Reading a nanobody interface, one trial at a time

A leucine on one of the target's helices sits in a cluster of mostly aromatic side chains from the starting binder. The target is a DUF4160 domain-containing protein from Chloroflexota, possibly one domain of a longer chain, and the binder is a nanobody. All structures and changes in binding described here come from computation, and none has been measured.

Target sequence: MSPTVLNRREHGFDVRIYTKDHAPAHVHVFNGDNEAKVSLDPIAVIDNWGFSNRDIKNILELILKYQARLLQVWDTYHPIRQEGDEDDSSE

Starting nanobody: QVQLVESGGGLVQAGGSLRLSCAASGFTGPIIFAHWYRQAPGKEREWVAAIFIADSSTHYADSVKGRFTISRDNAKNTVYLQMNSLKPEDTAVYYCNVLVSSGSRSQPSYWGQGTQVTVSA

Structure prediction before any mutation:
Amino acid sequence: MSPTVLNRREHGFDVRIYTKDHAPAHVHVFNGDNEAKVSLDPIAVIDNWGFSNRDIKNILELILKYQARLLQVWDTYHPIRQEGDEDDSSE
Amino acid sequence: QVQLVESGGGLVQAGGSLRLSCAASGFTGPIIFAHWYRQAPGKEREWVAAIFIADSSTHYADSVKGRFTISRDNAKNTVYLQMNSLKPEDTAVYYCNVLVSSGSRSQPSYWGQGTQVTVSA
């Protein structure tokens, strides 16, 4: 449902993309009790719950490295179509 | 008021060089992260290069590695993109974006107006 795209064991942070989130494209980043929301275009910190400045730099470096893959995953979950998915369309 | 002004764009032949500048003013806090994006006609905007201000570490998109260099001048509050060995594929409007330290949990970002780079074959 909200798959981990980059896992903490390999990358030091869990990076998740939620299917129910709305534009602009962003990810949720977790480690322990800490969470950040990071946009993908531009790459920026939308909100930060508990990460230090050093953690935020490491997170931004990770997102820079994988930005294209993260955007592709975002687009898979949020395709550009007519407004509203079929369940939410004007039908 | 916050302003970012890009400059240094223009027309250049393939193999040539340009240096873009992004001059920042009016910020109430320090710039912590600066990056360049570009958008060619009919294409989506793409990230090009980034610099972290505190330690000057740099990162580049694969398409520009070895050809572009991002740098900064703290005294002038200005970020540069040196573009060498330019190719027609580098033709785009180039935008700078900066993240600024604030007293909140977010780091607001700001865009410039863009500067056109055209590389002729």

Numbering runs sequentially along each chain, with no antibody scheme. The leucine is the target's L64, in a helical region that also includes N53, I56, K57, L60 and E61. The site extends over a loop (D41 to I43) and strand residues A44, V45 and N48. The nanobody's CDR1 and CDR2 loops face mainly the helix, its CDR3 follows the strand, and its framework covers the target's loop. Each trial mutates the current lead, the best binder so far, and is compared with it.

1. What happens with F33V/S101I, given that F33 in CDR1 rests against the target's L64 and S101 in CDR3 has no steady partner? Prediction: the pair is strongly deleterious. No reliable complex emerges, so there are no new contacts to inspect, and neither mutation can be blamed alone.

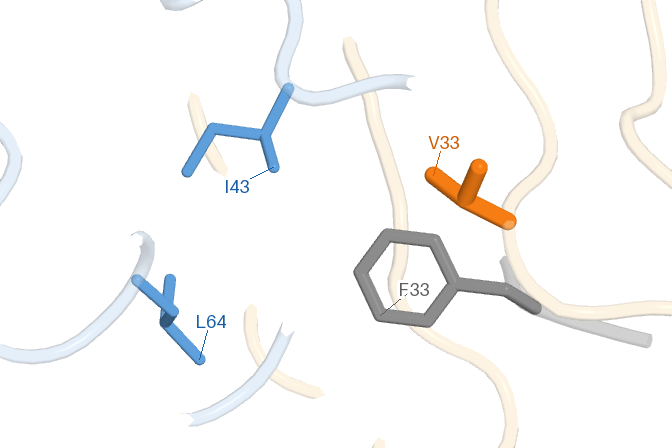
F33V near the target's I43 and L64, with the old side chain gray, the new one orange and target residues blue. Throughout, dashed lines are the polar contacts of just the one model drawn; the discussion ignores those that don't recur across predictions.

2. F33 touches the target's L64, while F52 in CDR2 lies across its K57, L60, E61 and L64. What does adding a hydroxyl to each ring, F33Y/F52Y, do? Prediction: the modelled interaction gets much weaker, and the binder finds no dependable position. A hydroxyl may be costly to bury among leucines, though the pair does not show which ring is sensitive.

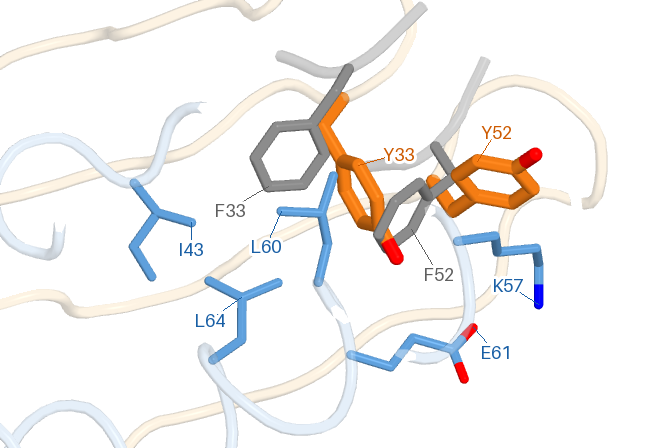
F52Y and F33Y with the target's I43, K57, L60, E61 and L64.

3. R105 in CDR3 forms a salt bridge with the target's D47, pairs backbones with N48 and leans on W49. How does F33Y/R105S fare, which also alters the ring beside the target's L64? Prediction: it impairs binding. Y33 meets the target's L60 instead, S105 hardly reaches the arginine's partners, and the binder's L99 leaves the target's A44. Either mutation could be responsible.

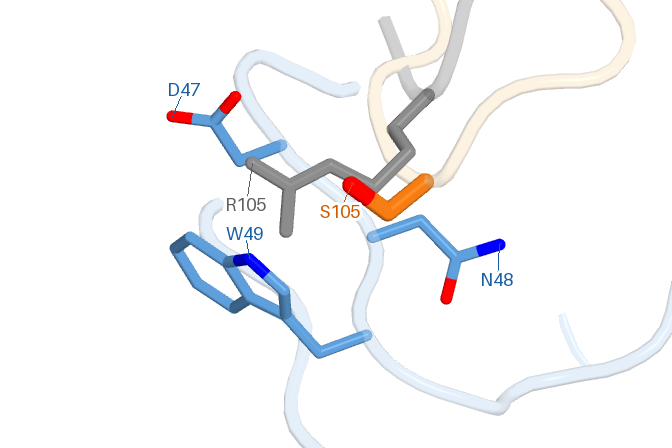
R105S beside the target's D47, N48 and W49.

4. In CDR3, N97 touches the target's P42, and Q107 lies against V45 and shares a backbone hydrogen bond with it. What comes of N97W/Q107M? Prediction: the pair is neutral, and the starting design remains the lead. W97 stays on P42, while M107 gives up the hydrogen bond and spreads over the target's V45, N48 and I56. Gains and losses may roughly cancel.

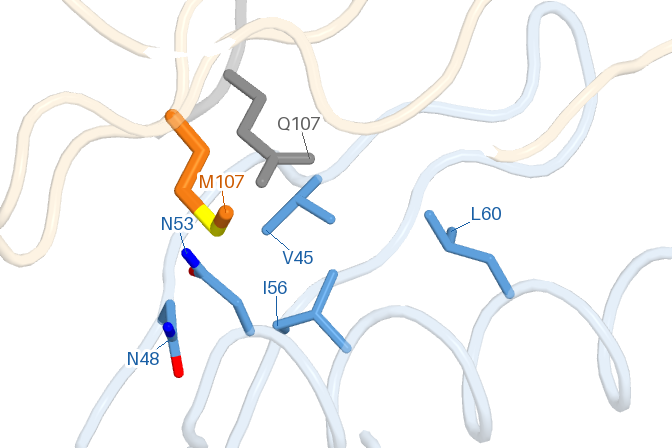
Q107M among the target's V45, N48, N53, I56 and L60.

5. F52 spans the target's K57, L60, E61 and L64. How does a flexible hydrophobic chain, F52M, compare with the ring? Prediction: the modelled interaction gets weaker. M52 keeps the other partners but loses L64. A broad, rigid ring probably covers this helix face better than a slender chain can.

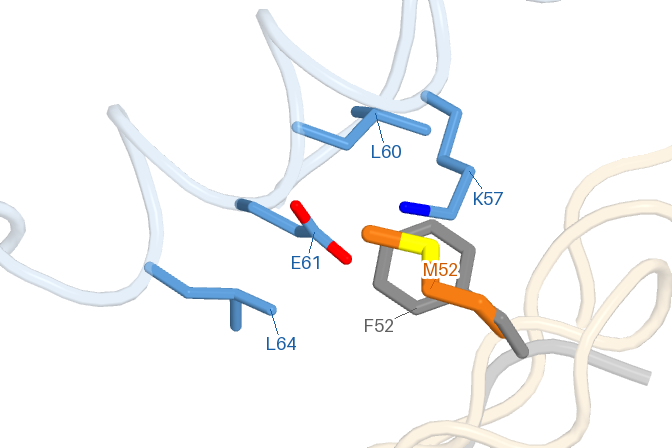
F52M against the target's K57, L60, E61 and L64.

6. H59 in CDR2 rests on the target's E61 and L64. What follows when H59G removes its side chain? Prediction: this single mutation greatly impairs binding, leaving no trustworthy model of the complex. Histidine's partly polar ring plausibly suits a spot between an acid and a leucine. Glycine covers neither and may also loosen the binder's backbone.

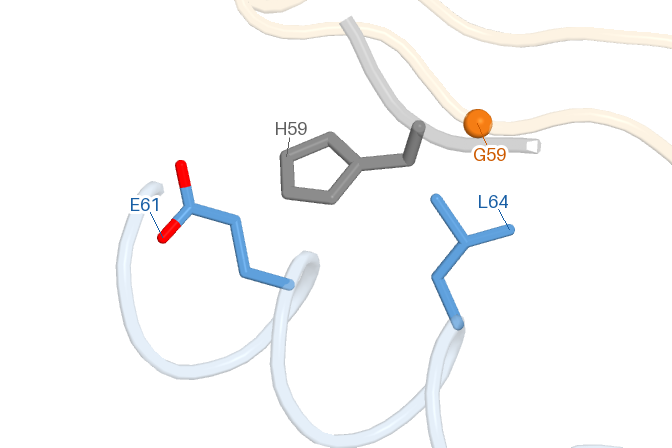
H59G next to the target's E61 and L64.

7. Consider F33V/Q107Y, which changes the ring on the target's L64 and the glutamine bonded to its V45 backbone. Which way does binding move? Prediction: the pair is beneficial and becomes the current lead. V33 only grazes the target's L60, but Y107 lies across V45, N48, N53 and I56 and hydrogen-bonds to N53. The binder's S57 and S101 also gain hydrogen bonds, to the target's E61 and N53 respectively. Tyrosine seems suited to this mixed hydrophobic and polar surface between strand and helix, although its share of the gain is not isolated.

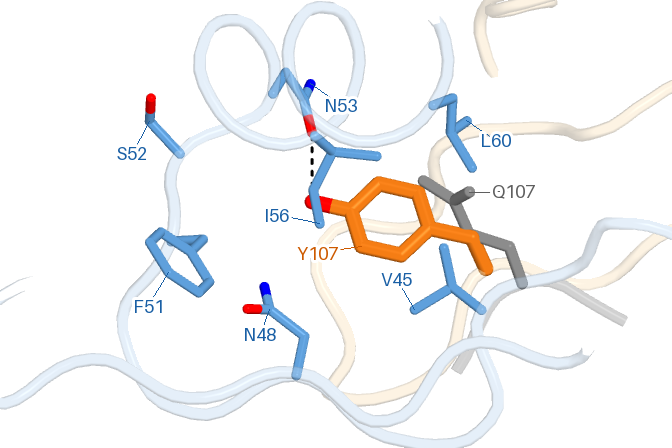
Q107Y with the target's V45, N48, N53, I56 and neighbouring residues.

8. F52 covers the target's helix from K57 to L64, and Y107 reaches from its V45 to N53 and I56. What is the effect of F52S/Y107R? Prediction: it is severely deleterious, with no settled binding position. Both aromatic rings go at once, and a small polar group and a charged chain probably cannot replace their packing.

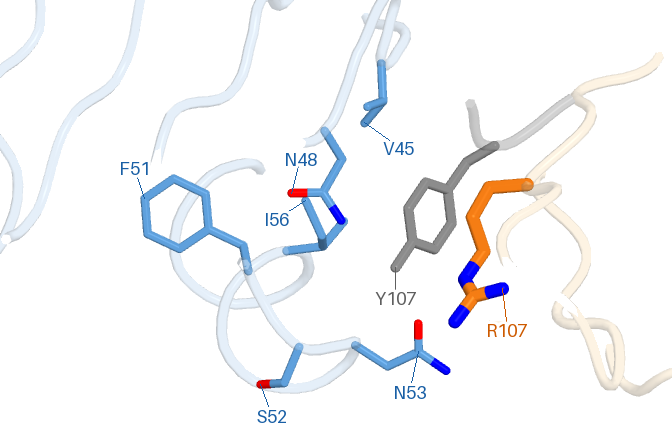
Y107R, overlaid on the lead's pose, with the target's V45, N48, N53 and I56.

9. R105 has engaged the target's D47, N48 and W49 from the start. What does R105G do by itself? Prediction: the modelled interaction gets stronger, and this variant takes over as the lead. The salt bridge and the W49 contact disappear, leaving a hydrogen bond from the glycine backbone to the target's N48. The contacts do not explain the gain. Perhaps glycine lets CDR3 bend more comfortably, and an exposed salt bridge often contributes little.

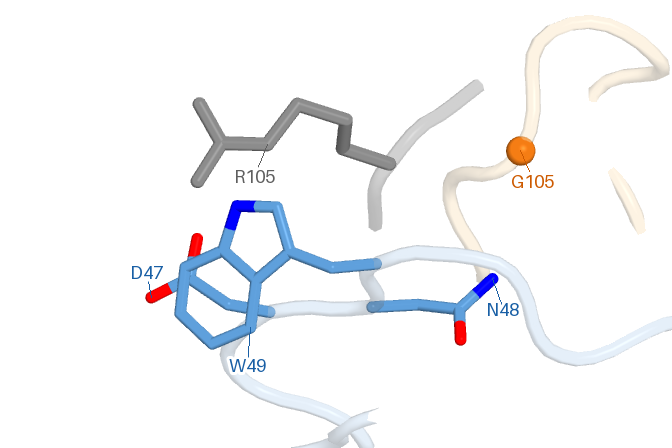
R105G beside the target's D47, N48 and W49.

10. S101 now hydrogen-bonds to the target's N53. How does S101I fare alone? Prediction: it impairs binding. I101 packs against N53 without the hydrogen bond. The binder also loses I32's contact with N53, Y107's bond to the N53 backbone and G105's bond to N48. In these surroundings, the bulkier residue appears to unsettle its neighbours.

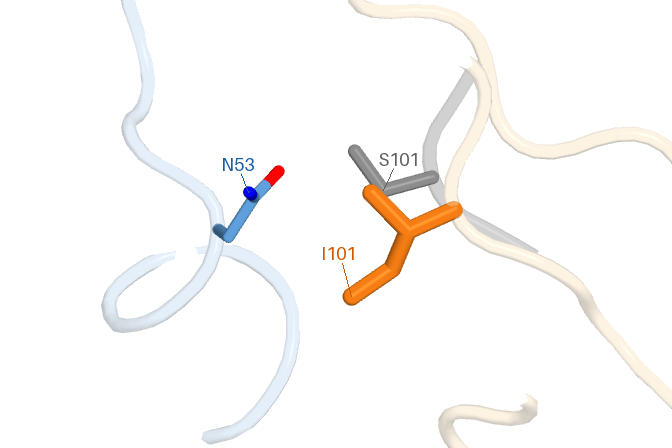
S101I at the target's N53.

11. The binder's I53, in CDR2, has no steady target contact, while S101 bonds to the target's N53. What about I53V/S101I? Prediction: the modelled interaction gets weaker. V53 has no regular partner either, and I101 sits on N53 while the I32 and G105 contacts are again lost. Trimming the binder's position 53 apparently does not make up for the isoleucine.

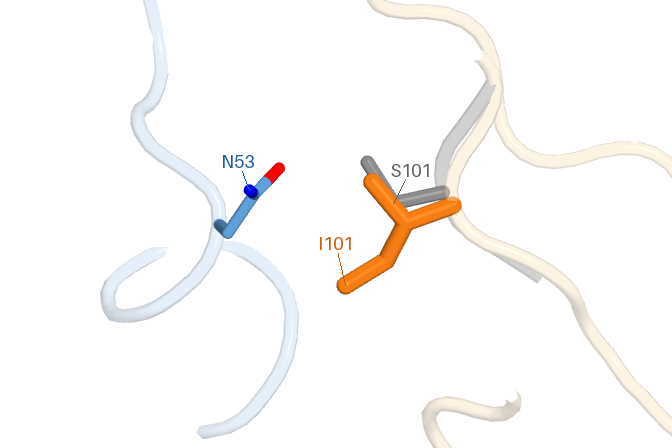
S101I, here combined with I53V, at the target's N53.

12. The binder's S57 in CDR2 hydrogen-bonds to the target's E61, and Y107 covers V45 and I56 while bonding to N53. What if both become acids, in S57D/Y107D? Prediction: the pair is strongly deleterious, and no credible complex forms. D57 would face a like charge and D107 would bring charge to a partly hydrophobic patch, so either could be the cause.

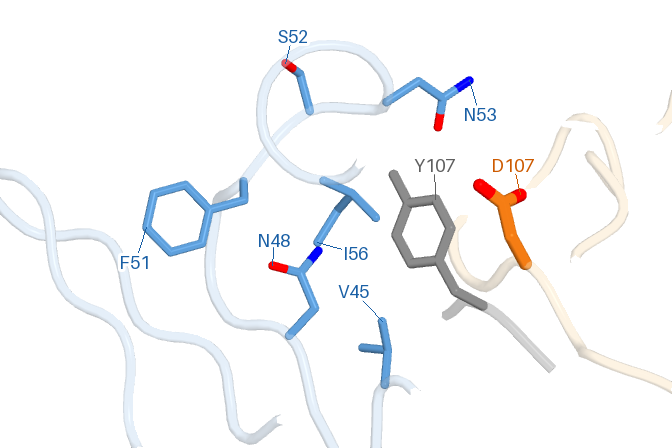
Y107D, overlaid on the lead's pose, with the target's V45, N48, N53 and I56.

13. G105 bonds through its backbone to the target's N48, near Y107 on V45, N53 and I56. With the target's acidic D47 close by, how does G105R/Y107R do? Prediction: binding is greatly impaired, and the binder's placement becomes uncertain. Earlier leads docked with R105, so suspicion falls mainly on the loss of tyrosine, although trial 9 suggests that giving up glycine also costs something.

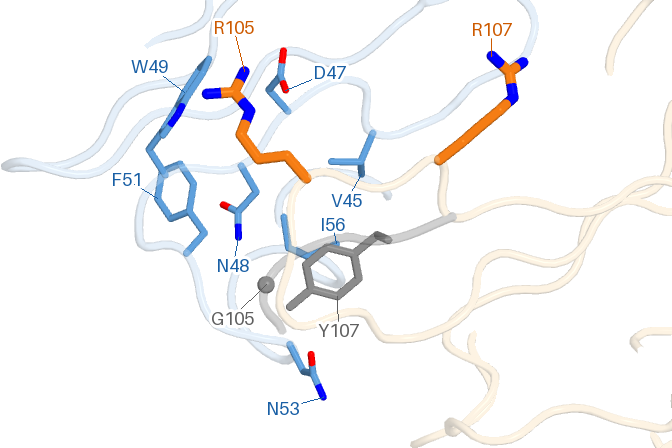
G105R and Y107R, overlaid on the lead's pose, with the target's V45, D47, N48, W49, N53 and I56.

14. L99 in CDR3 touches the target's V45 and L60, and Y107 joins its strand to its helix. What happens when L99Y/Y107Q relocates the tyrosine? Prediction: the modelled interaction gets far weaker. Y99 meets the target's V45 and I56, while Q107 runs along V45 to N48, pairing backbones with I46 but leaving N53. A ring at 99 seems unable to stand in for one at 107, and may itself crowd the site.

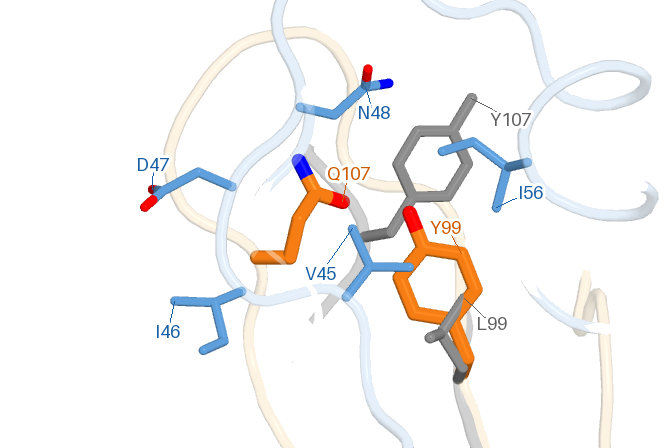
Y107Q and L99Y with the target's V45 to N48 and I56, the old binder overlaid on the new pose.

15. How much changes if L99A simply shortens the leucine that touches the target's V45 and L60? Prediction: the mutation is neutral, so the lead keeps L99. A99 has no lasting contact, and the binder's I32 also leaves the target's N53 and K57. These contacts evidently add little, a reminder that touching the target is not the same as holding it.

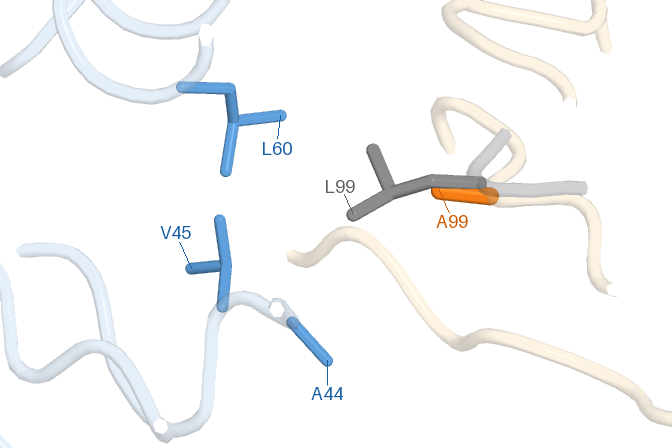
L99A near the target's A44, V45 and L60.

16. I32 in CDR1 packs against the target's N53 and K57, and S101 hydrogen-bonds to that same N53. What does I32L/S101I give? Prediction: it improves binding and becomes the current lead. L32 only skims the target's N53, I56, K57 and L60, while I101 rests on N53 and G105 keeps its bond to N48. Trial 10 made S101I alone in the same lead, so I32L accounts for the difference. Leucine branches farther from the backbone and may leave room for I101, but I32L is not tested by itself.

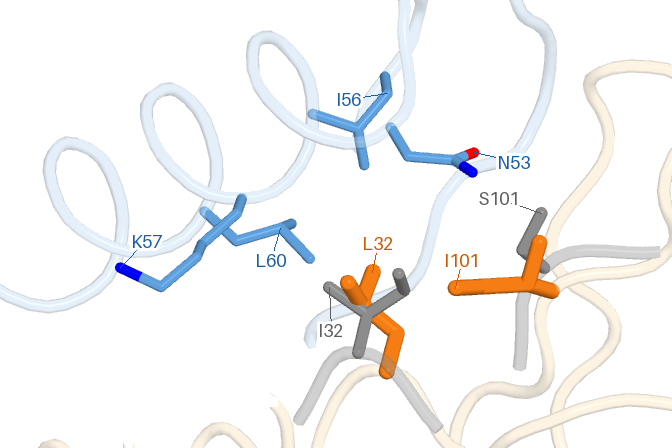
I32L and S101I with the target's N53, I56, K57 and L60.

17. With I101 lying against the target's N53, what does I101R do? Prediction: it is strongly deleterious. R101 still touches N53, and the binder's L99 gains the target's A44, but G105's bond to N48 is lost. A long, charged chain may displace CDR3, and the target's K57 on the same helix could add repulsion.

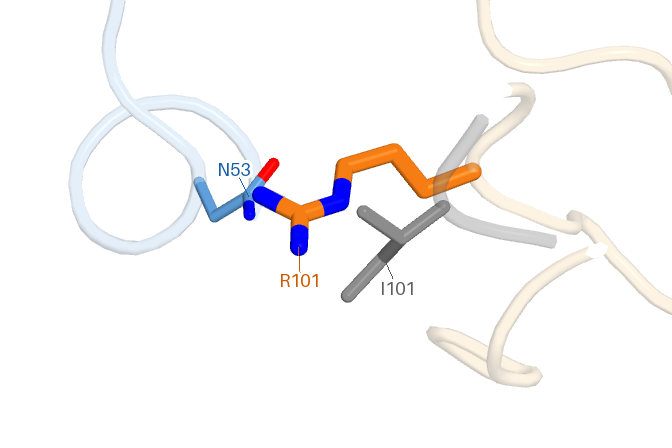
I101R at the target's N53.

18. F52 covers the target's K57, L60, E61 and L64, and the binder's S57 bonds to E61. How does F52T/S57L fare? Prediction: the modelled interaction gets much weaker, with no convincing docked arrangement. Threonine is probably too small to replace the ring, and leucine cannot make the serine's hydrogen bond. Their separate costs are unknown.

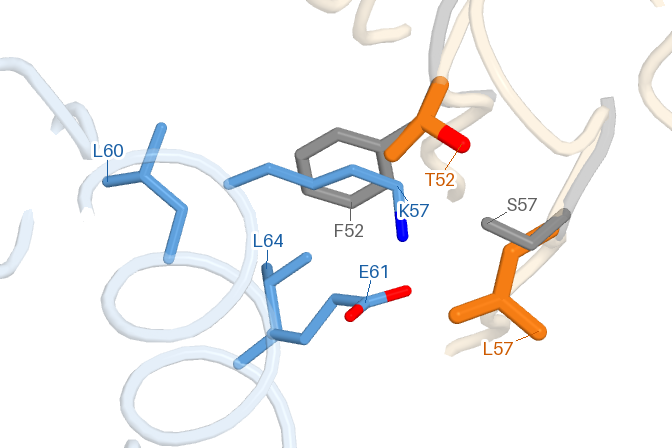
F52T and S57L, overlaid on the lead's pose, with the target's K57, L60, E61 and L64.

19. Neither I53 nor S56 in the binder's CDR2 has a steady target contact. What results from I53V/S56G? Prediction: binding is essentially unchanged, and the lead stands. The new residues also stay clear of the target, which probably explains the tolerance.

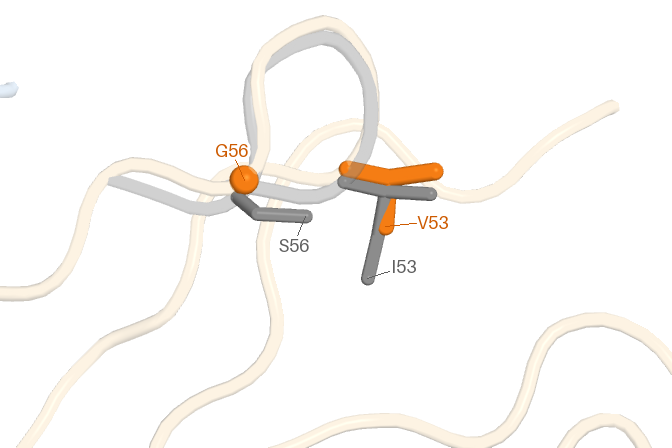
I53V and S56G, with no target residue close enough to be drawn.

The best design overall comes from trial 16 and carries I32L/F33V/S101I/R105G/Q107Y. Its interface is modelled with confidence, and it is predicted to bind far better than the starting nanobody.

Final sequence: QVQLVESGGGLVQAGGSLRLSCAASGFTGPILVAHWYRQAPGKEREWVAAIFIADSSTHYADSVKGRFTISRDNAKNTVYLQMNSLKPEDTAVYYCNVLVISGSGSYPSYWGQGTQVTVSA

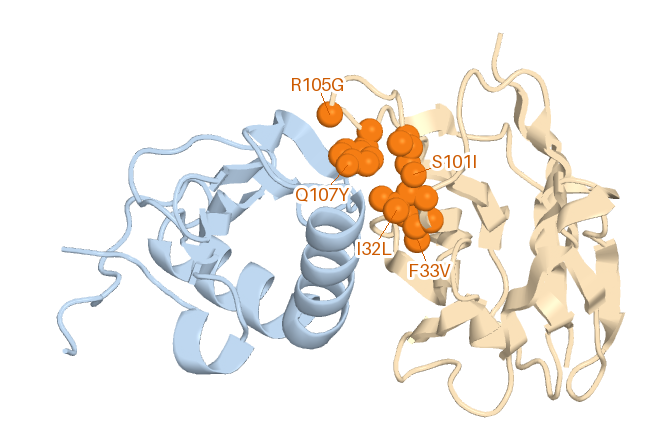
The final complex, with the target pale blue, the binder pale orange and the side chains that differ from the start as orange spheres.

Against this target, the predictions favor rings at the binder's positions 52, 59 and 107. Phenylalanine at 52 covers the target's helix from K57 to L64, histidine at 59 meets E61 and L64, and tyrosine at 107 spans V45 and I56 while hydrogen-bonding to N53. Around them, the binder's S57 bonds to the target's E61 and its D55 pairs with K57. The framework contacts, never mutated here, persist: Y37, R45 and W111 on the target's D41 to I43 loop, and W47 on its L64.

The predictions also favor glycine over arginine at the binder's 105, and isoleucine at 101 when leucine occupies 32. Valine at 33 is acceptable alongside Y107, and positions 53, 56 and 99 tolerate the smaller residues tried. They argue against replacing F52, removing the H59 side chain or putting arginine at 101. Charge at 107 is also best avoided, though that evidence comes only from paired mutations.